# Substitutions in a nanobody against Pontimonas thioredoxin

The target was a thioredoxin from Pontimonas, possibly one domain of the full protein. Its site combined a helical stretch bearing leucines and aromatic residues with neighbouring strands and loops, and included several glutamates. The binder was a 126-residue nanobody. All structures and binding effects described here were computed, and none was measured.

Target sequence: MPVTITLIGKPGCHLCDDARAVIAEVADDALDVEFDEVSLDDNPLWSELYGELIPVVLVNGKELAHWRVDKKELSHAVNTALAEAS

Starting nanobody: QVQLVESGGGPVEAGGSLRLSCAASGRGASSYNRAWFRQAPGKEREFLSVLLWKYDRSSIADSVKGRFTMSRDPAKITVYLQMNGLKPEDTAVYYCAADDKGINLGFEEPESWDDWGQGTQVTVSS

Numbering runs sequentially along each chain and follows no antibody scheme. Every substitution was made in the binder, on the running best, which was at first the starting design.

## Step 1: glutamine in place of Leu105

Leu105, in CDR3, lay against target Val38, Trp46 and Tyr50, and its backbone hydrogen-bonded to Trp46. There was reason to expect that glutamine made binding weaker, and it was dropped. Gln105 kept no steady contact, and the hydrogen bonds from binder Asn104 and Glu108 disappeared, although new contacts formed around target Glu63. A polar amide probably suited this hydrophobic patch poorly.

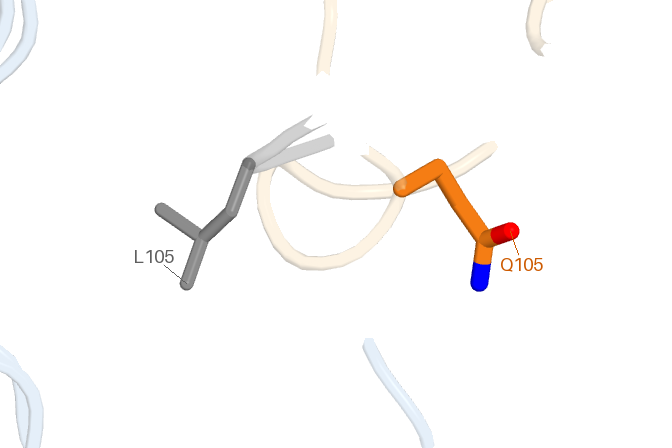
Glutamine (orange) in place of Leu105 (gray), with the old binder overlaid on the new pose and no target residue (blue in these close-ups) near enough to draw. Throughout, dashed lines are the polar contacts of just the one model drawn; the discussion ignores those that don't recur across predictions.

## Step 2: asparagine in place of Arg57

Arg57, in CDR2, hydrogen-bonded to the backbone of target Glu48 and Leu49 and leaned on Glu52. With asparagine, the modelled binder held the target more firmly and became the running best. Asn57 kept the bond to Leu49, while binder Ser59 gained one to the backbone of target Leu45. The shorter side chain may have let CDR2 settle more comfortably against the helix.

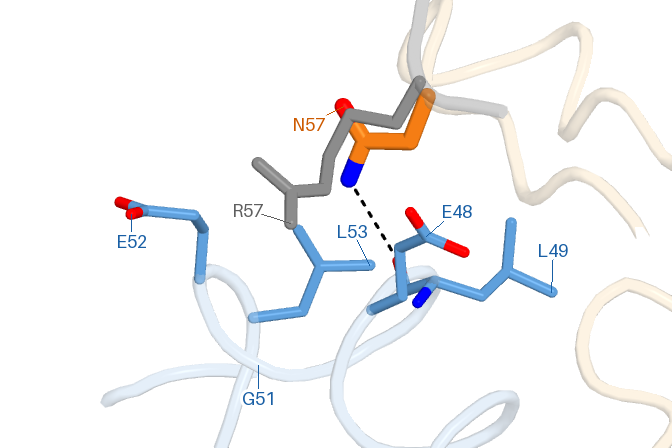
Asparagine in place of Arg57, near target Glu48, Leu49 and Glu52.

## Step 3: tryptophan in place of Lys54, alanine in place of Ser59

In CDR2, Lys54 had no steady contact, whereas Ser59 touched target Glu48 and Leu49 and hydrogen-bonded to Glu48 and the Leu45 backbone. Relative to the running best, the pair was predicted to bind about the same and was not kept. Trp54 found no partner, and Ala59 kept the packing without the hydrogen bonds, suggesting that those bonds contributed little.

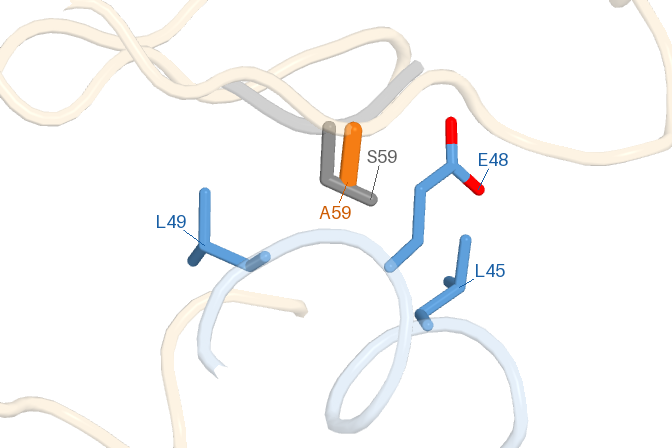
Alanine in place of Ser59, near target Leu45, Glu48 and Leu49.

## Step 4: isoleucine in place of Leu52, leucine in place of Ser58, tryptophan in place of Leu105

In CDR2, Leu52 rested on target Leu49 and Tyr50, and Ser58 grazed Glu48 and Leu49. Leu105 sat among target Ile8, Val38, Trp46 and Tyr50. Predicted affinity following these substitutions decreased sharply, and they were discarded. No reliable pose emerged. Tryptophan may have overfilled the leucine's space, but its effect could not be separated from the others.

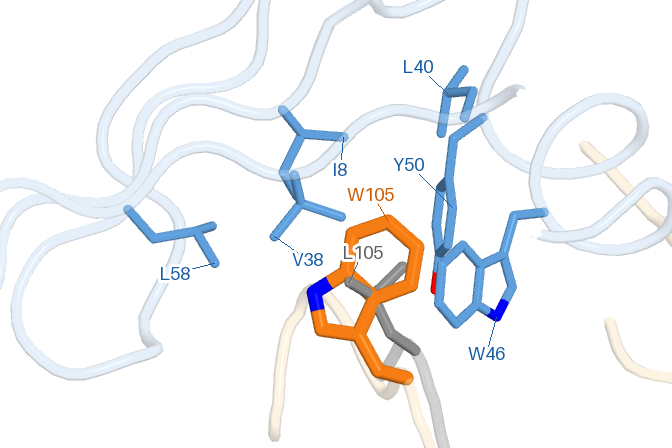
Tryptophan in place of Leu105, near target Ile8, Val38, Trp46 and Tyr50.

## Step 5: isoleucine in place of Leu52, asparagine in place of Tyr55, threonine in place of Gly102

Leu52 contacted target Leu49 and Tyr50. Tyr55, also in CDR2, lay on target Leu53 and His66 and hydrogen-bonded to Glu63 and His66, while Gly102 in CDR3 only brushed Tyr50. In this variant the computed interaction was strengthened, and all three substitutions were carried forward.

The pose shifted. Ile52 kept the leucine's partners, Asn55 bonded to the target's Leu49 backbone, and Thr102 took over the tyrosine's former site, touching Leu53, Val56 and His66 and bonding to Glu63 through backbone and side chain. Binder Lys54 reached target Leu53, while binder Ser59 and Lys65 lost their polar links to Glu48. Threonine's methyl and hydroxyl plausibly suited this mixed surface, though no substitution was isolated.

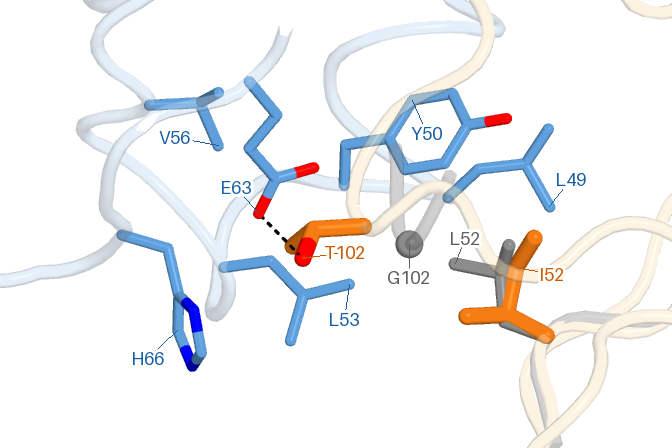
Threonine in place of Gly102 and isoleucine in place of Leu52, near target Leu49, Tyr50, Leu53 and Glu63, with the old binder overlaid on the new pose.

## Step 6: leucine in place of Ile52, tyrosine in place of Asn55, lysine in place of Thr102

Ile52 and Asn55 both met target Leu49, and Thr102 bridged Leu53, Val56, Glu63 and His66. Once these substitutions were introduced, the predicted interaction weakened, so the running best stood. Leu52 packed as before and Tyr55 returned to target Leu53, but Lys102 only skimmed Tyr50 and Glu63. Despite its complementary charge, lysine apparently could not reproduce threonine's close fit, although the two reversions may also have mattered.

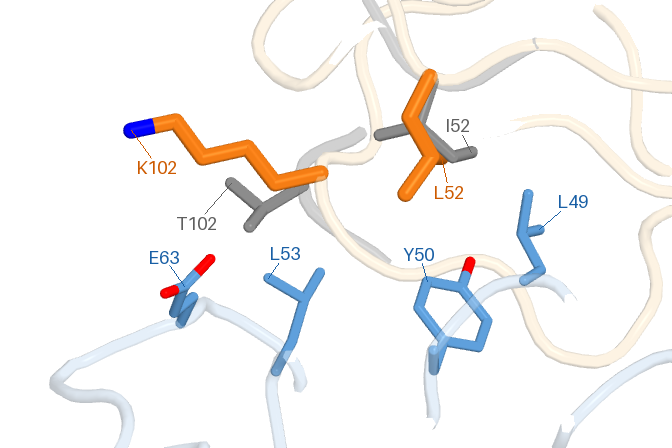
Lysine in place of Thr102 and leucine in place of Ile52, near target Leu49, Tyr50, Leu53 and Glu63, with the old binder overlaid on the new pose.

## Step 7: valine in place of Asn57, tyrosine in place of Leu105

Asn57 touched target Leu49 and bonded to the Glu48 and Leu49 backbone, while Leu105 contacted Ile8, Trp46 and Tyr50. There was reason to expect that the pair made binding much weaker, and it was rejected. Val57 still touched Leu49 but could not hydrogen-bond, and binder Asn55 lost its backbone partner too. Tyr105 contacted target Ile8, Val38 and Trp46 but not Tyr50. Lost polar anchoring, added bulk or both could have been responsible.

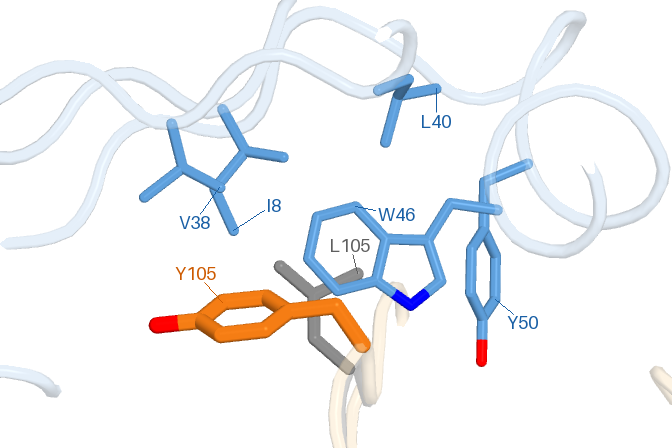
Tyrosine in place of Leu105, near target Ile8, Val38, Trp46 and Tyr50.

## Step 8: tyrosine in place of Ile103

Ile103, in CDR3, nestled among target Ile8, Tyr50, Leu53 and Val56. With tyrosine, the modelled binder held the target far less firmly, so isoleucine stayed. Tyr103 kept those partners and reached Leu58 and Glu63, yet binder Lys54, Asn55 and Asn57 each lost a contact. The larger ring probably pushed CDR2 out of position, outweighing the added contacts.

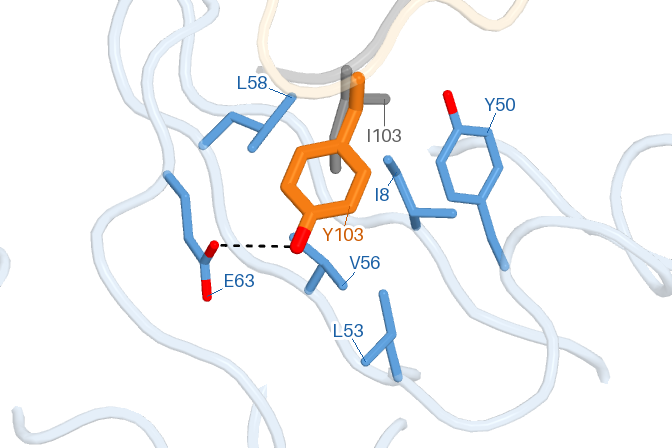
Tyrosine in place of Ile103, near target Ile8, Tyr50, Leu53 and Val56, with the old binder overlaid on the new pose.

## Step 9: proline in place of Phe107

Phe107, in CDR3, covered target Leu45, Leu49 and Tyr50. Relative to the running best, the proline variant was predicted to bind far worse and was set aside. Pro107 touched only Leu45 and Trp46, and binder Ile103 and Leu105 each lost some packing. Proline likely both removed hydrophobic cover from the helix and constrained the loop.

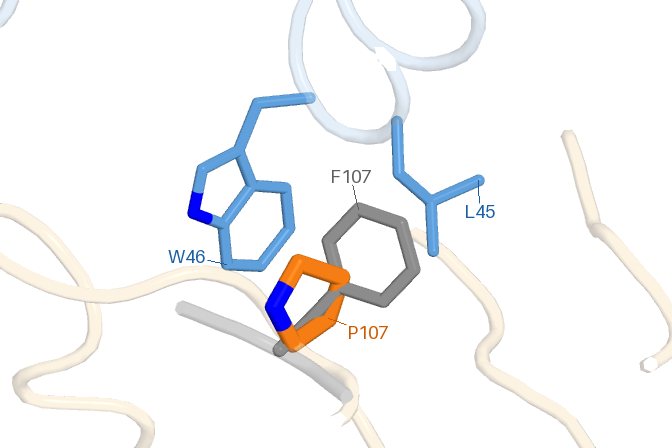
Proline in place of Phe107, near target Leu45 and Trp46.

## Step 10: arginine in place of Asn57, tryptophan in place of Glu108

Asn57 engaged target Glu48 and Leu49, while Glu108 in CDR3 had no steady contact by this stage. Predicted affinity following the two substitutions increased, and this variant became the running best. Arg57 lay along Leu49 and formed a salt bridge with target Glu52, whereas Trp108 only grazed Asn43 and Trp46. Arginine had fared worse than asparagine in step 2, so the shifted pose may have suited it better. Removing a negative charge near an acidic target could also have helped.

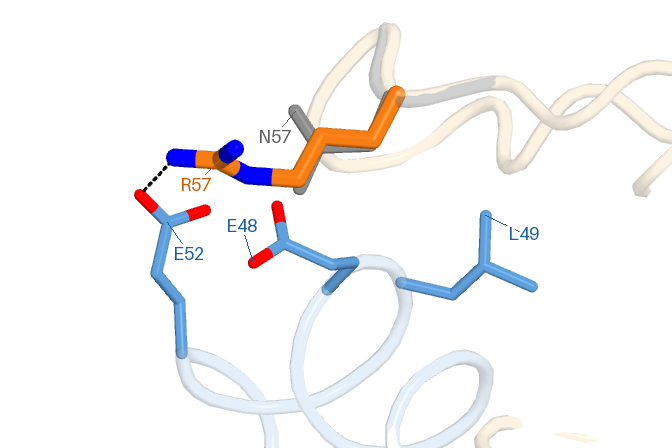
Arginine in place of Asn57, near target Glu48, Leu49 and Glu52.

## Step 11: leucine in place of Asn55, leucine in place of Arg57, glycine in place of Leu105

Asn55 bonded to target Glu52 and the Leu49 backbone, Arg57 paired with Glu52, and Leu105 contacted Ile8, Val38 and Trp46. In this variant the computed interaction was greatly weakened, and it was abandoned. The binder had no dependable pose, plausibly because polar anchors and a hydrophobic anchor were removed together.

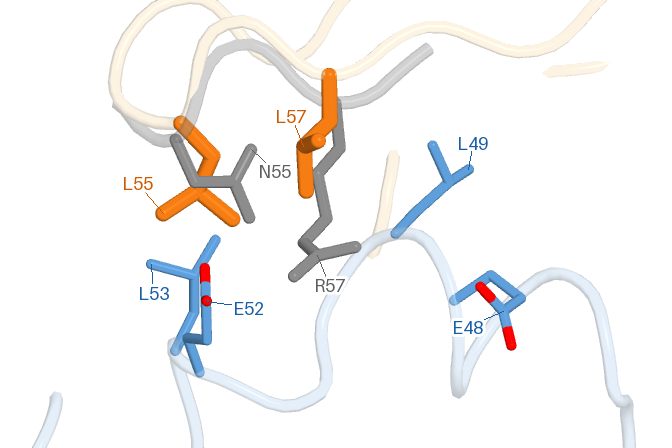
Leucines in place of Asn55 and Arg57, near target Leu49 and Glu52, with the variant overlaid on the earlier pose.

## Step 12: leucine in place of Ile52, glutamate in place of Lys54, tyrosine in place of Thr102

Ile52 met target Leu49 and Tyr50, Lys54 rested on Leu53, and Thr102 held Glu63 and its surroundings. Once these substitutions were introduced, the predicted interaction weakened severely, and none was kept. No convincing pose was found. Tyrosine may have crowded threonine's site, and glutamate may have been repelled by the target's acidic residues.

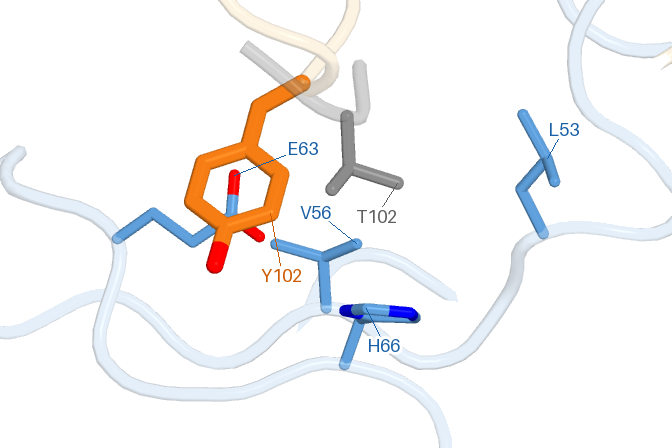
Tyrosine in place of Thr102, near target Leu53, Val56, Glu63 and His66, with the variant overlaid on the earlier pose.

## Step 13: threonine in place of Ser59, tyrosine in place of Asn104

Ser59 touched target Leu49, and Asn104 in CDR3 hydrogen-bonded through its backbone to Tyr50. There was reason to expect that the pair made binding much weaker, and it was dropped. The pose became uncertain, leaving no contacts to explain the loss. Asparagine permits unusual backbone turns, so tyrosine may have distorted CDR3, but threonine could also have been responsible.

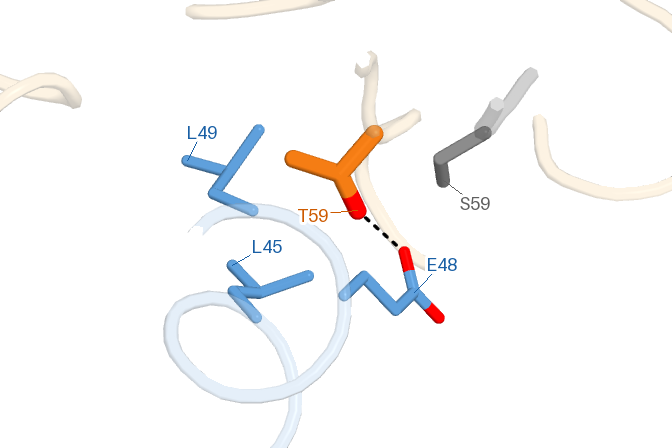
Threonine in place of Ser59, near target Leu45, Glu48 and Leu49.

## Step 14: alanine in place of Ser59, glycine in place of Phe107

Both old residues contacted target Leu49, and Phe107 also covered Leu45. With these substitutions, the modelled binder held the target less firmly, and the running best was unchanged. Ala59 kept its contact, Gly107 made no lasting one, and binder Trp108 moved onto Leu45. Since alanine had appeared harmless in step 3, the missing ring was the likelier cause.

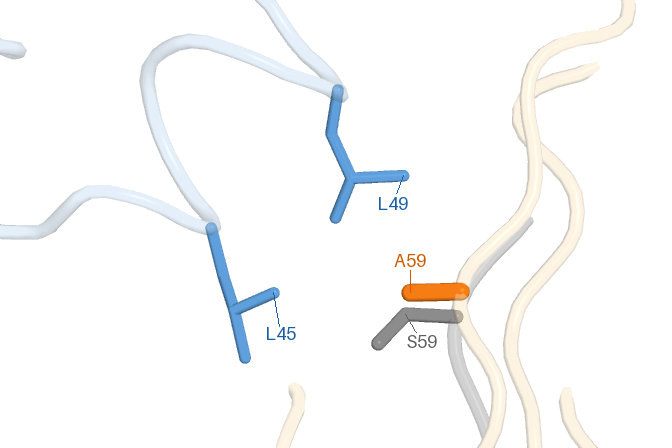
Alanine in place of Ser59, near target Leu45 and Leu49.

## Step 15: aspartate in place of Ser58

Ser58 made only glancing contact with target Leu49. Relative to the running best, the aspartate variant was predicted to bind about the same, and serine was retained. Asp58 was equally peripheral, which probably explained why its charge mattered little.

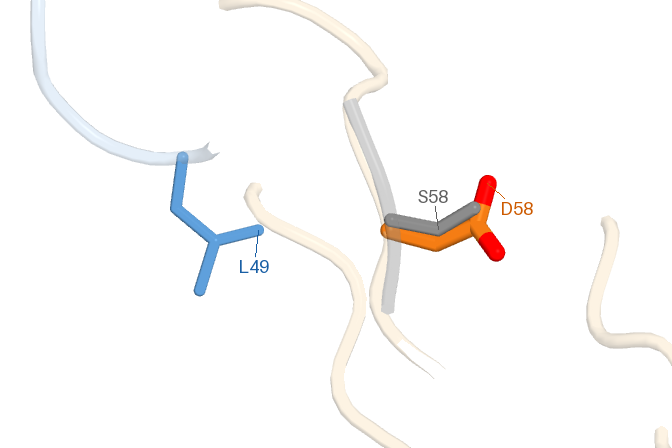
Aspartate in place of Ser58, near target Leu49.

## Step 16: tyrosine in place of Arg57, lysine in place of Leu105

Arg57 engaged target Leu49 and Glu52, and Leu105 sat against Ile8, Val38 and Trp46. Predicted affinity following these substitutions fell steeply, and both were rejected. No trustworthy pose remained. The pair removed the salt bridge and put a charge at a hydrophobic patch, either of which could have been costly.

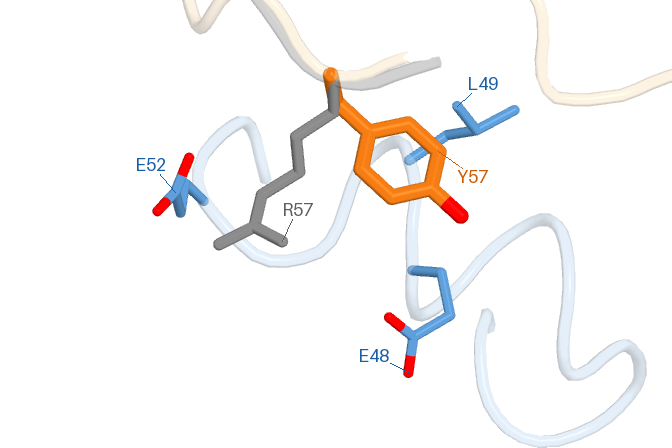
Tyrosine in place of Arg57, near target Glu48, Leu49 and Glu52, with the variant overlaid on the earlier pose.

## Step 17: leucine in place of Ile52, isoleucine in place of Arg57, tyrosine in place of Trp113

Ile52 touched target Leu49 and Tyr50, Arg57 paired with Glu52, and Trp113 in CDR3 had no steady target contact. In this variant the computed interaction was much weakened, and it was discarded. Leu52 kept its partners and Tyr113 had none. Ile57 touched Leu49 without a salt bridge, while binder Lys54, Asn55 and Ser59 lost contacts. CDR2 seemed to have loosened, though an indirect effect of Tyr113 remained possible.

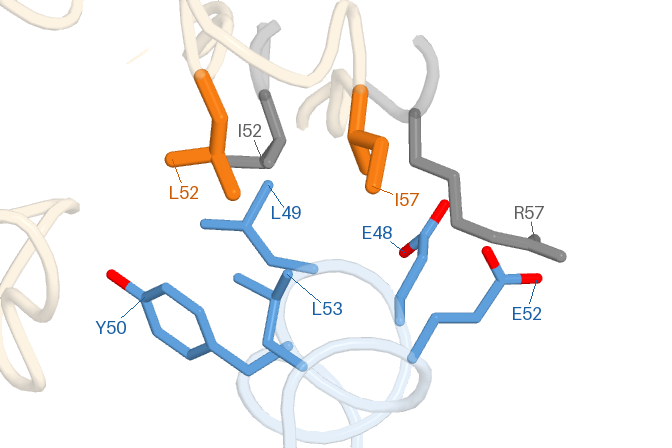
Leucine in place of Ile52 and isoleucine in place of Arg57, near target Leu49, Tyr50 and Glu52.

## Step 18: isoleucine in place of Arg57, methionine in place of Ile103

Arg57 engaged target Leu49 and Glu52, while Ile103 contacted Ile8, Tyr50 and Val56. Once the pair was introduced, the predicted interaction weakened greatly, and it was not kept. Met103 extended to target Leu53 and Ile54, but Ile57 again lacked the salt bridge, and binder Lys54 and Asn55 again lost contacts. The repeat pointed toward position 57 without clearing methionine.

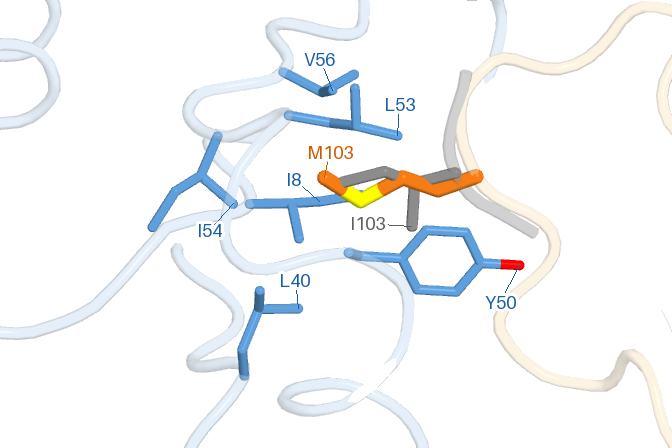
Methionine in place of Ile103, near target Ile8, Tyr50, Leu53, Ile54 and Val56.

## The final design

The best design overall came from step 10. It differed from the start by Ile52, Asn55, Thr102 and Trp108, with Arg57 restored. It was predicted to bind far better than the starting nanobody, through a confidently modelled interface.

Final sequence: QVQLVESGGGPVEAGGSLRLSCAASGRGASSYNRAWFRQAPGKEREFLSVLIWKNDRSSIADSVKGRFTMSRDPAKITVYLQMNGLKPEDTAVYYCAADDKTINLGFWEPESWDDWGQGTQVTVSS

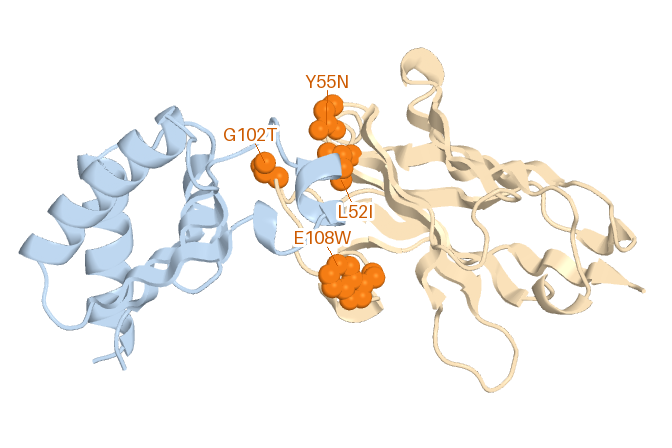
The final complex, with the target pale blue, the binder pale orange and side chains that differ from the start as orange spheres.

## What this target wants from a binder

The predictions favored a hydrophobic CDR3 of closely matched size: binder Ile103 against target Ile8, Tyr50 and Val56, Leu105 against Ile8, Val38 and Trp46, and Phe107 over Leu45 and Leu49. Beside these, they favored compact, polar Thr102 at target Glu63, and Asn104 with its backbone bond to Tyr50.

In CDR2, they favored aliphatic binder Val50 and Ile52 on target Leu49, flanked by hydrogen-bond donors: Asn55 for the Leu49 backbone and Glu52, and arginine or asparagine at 57, depending on context. Binder position 58 tolerated aspartate and 59 appeared to tolerate alanine, while Trp108's own contribution remained unresolved.

The predictions argued against glutamine at binder position 105, tyrosine at 103 and loss of the ring at 107. With less certainty, because the substitutions came in groups, they disfavored hydrophobic or aromatic residues at 57, large residues at 102, and aromatic, charged or glycine replacements at 105. Added contacts did not ensure stronger predicted binding when the polar anchors of CDR2 were lost.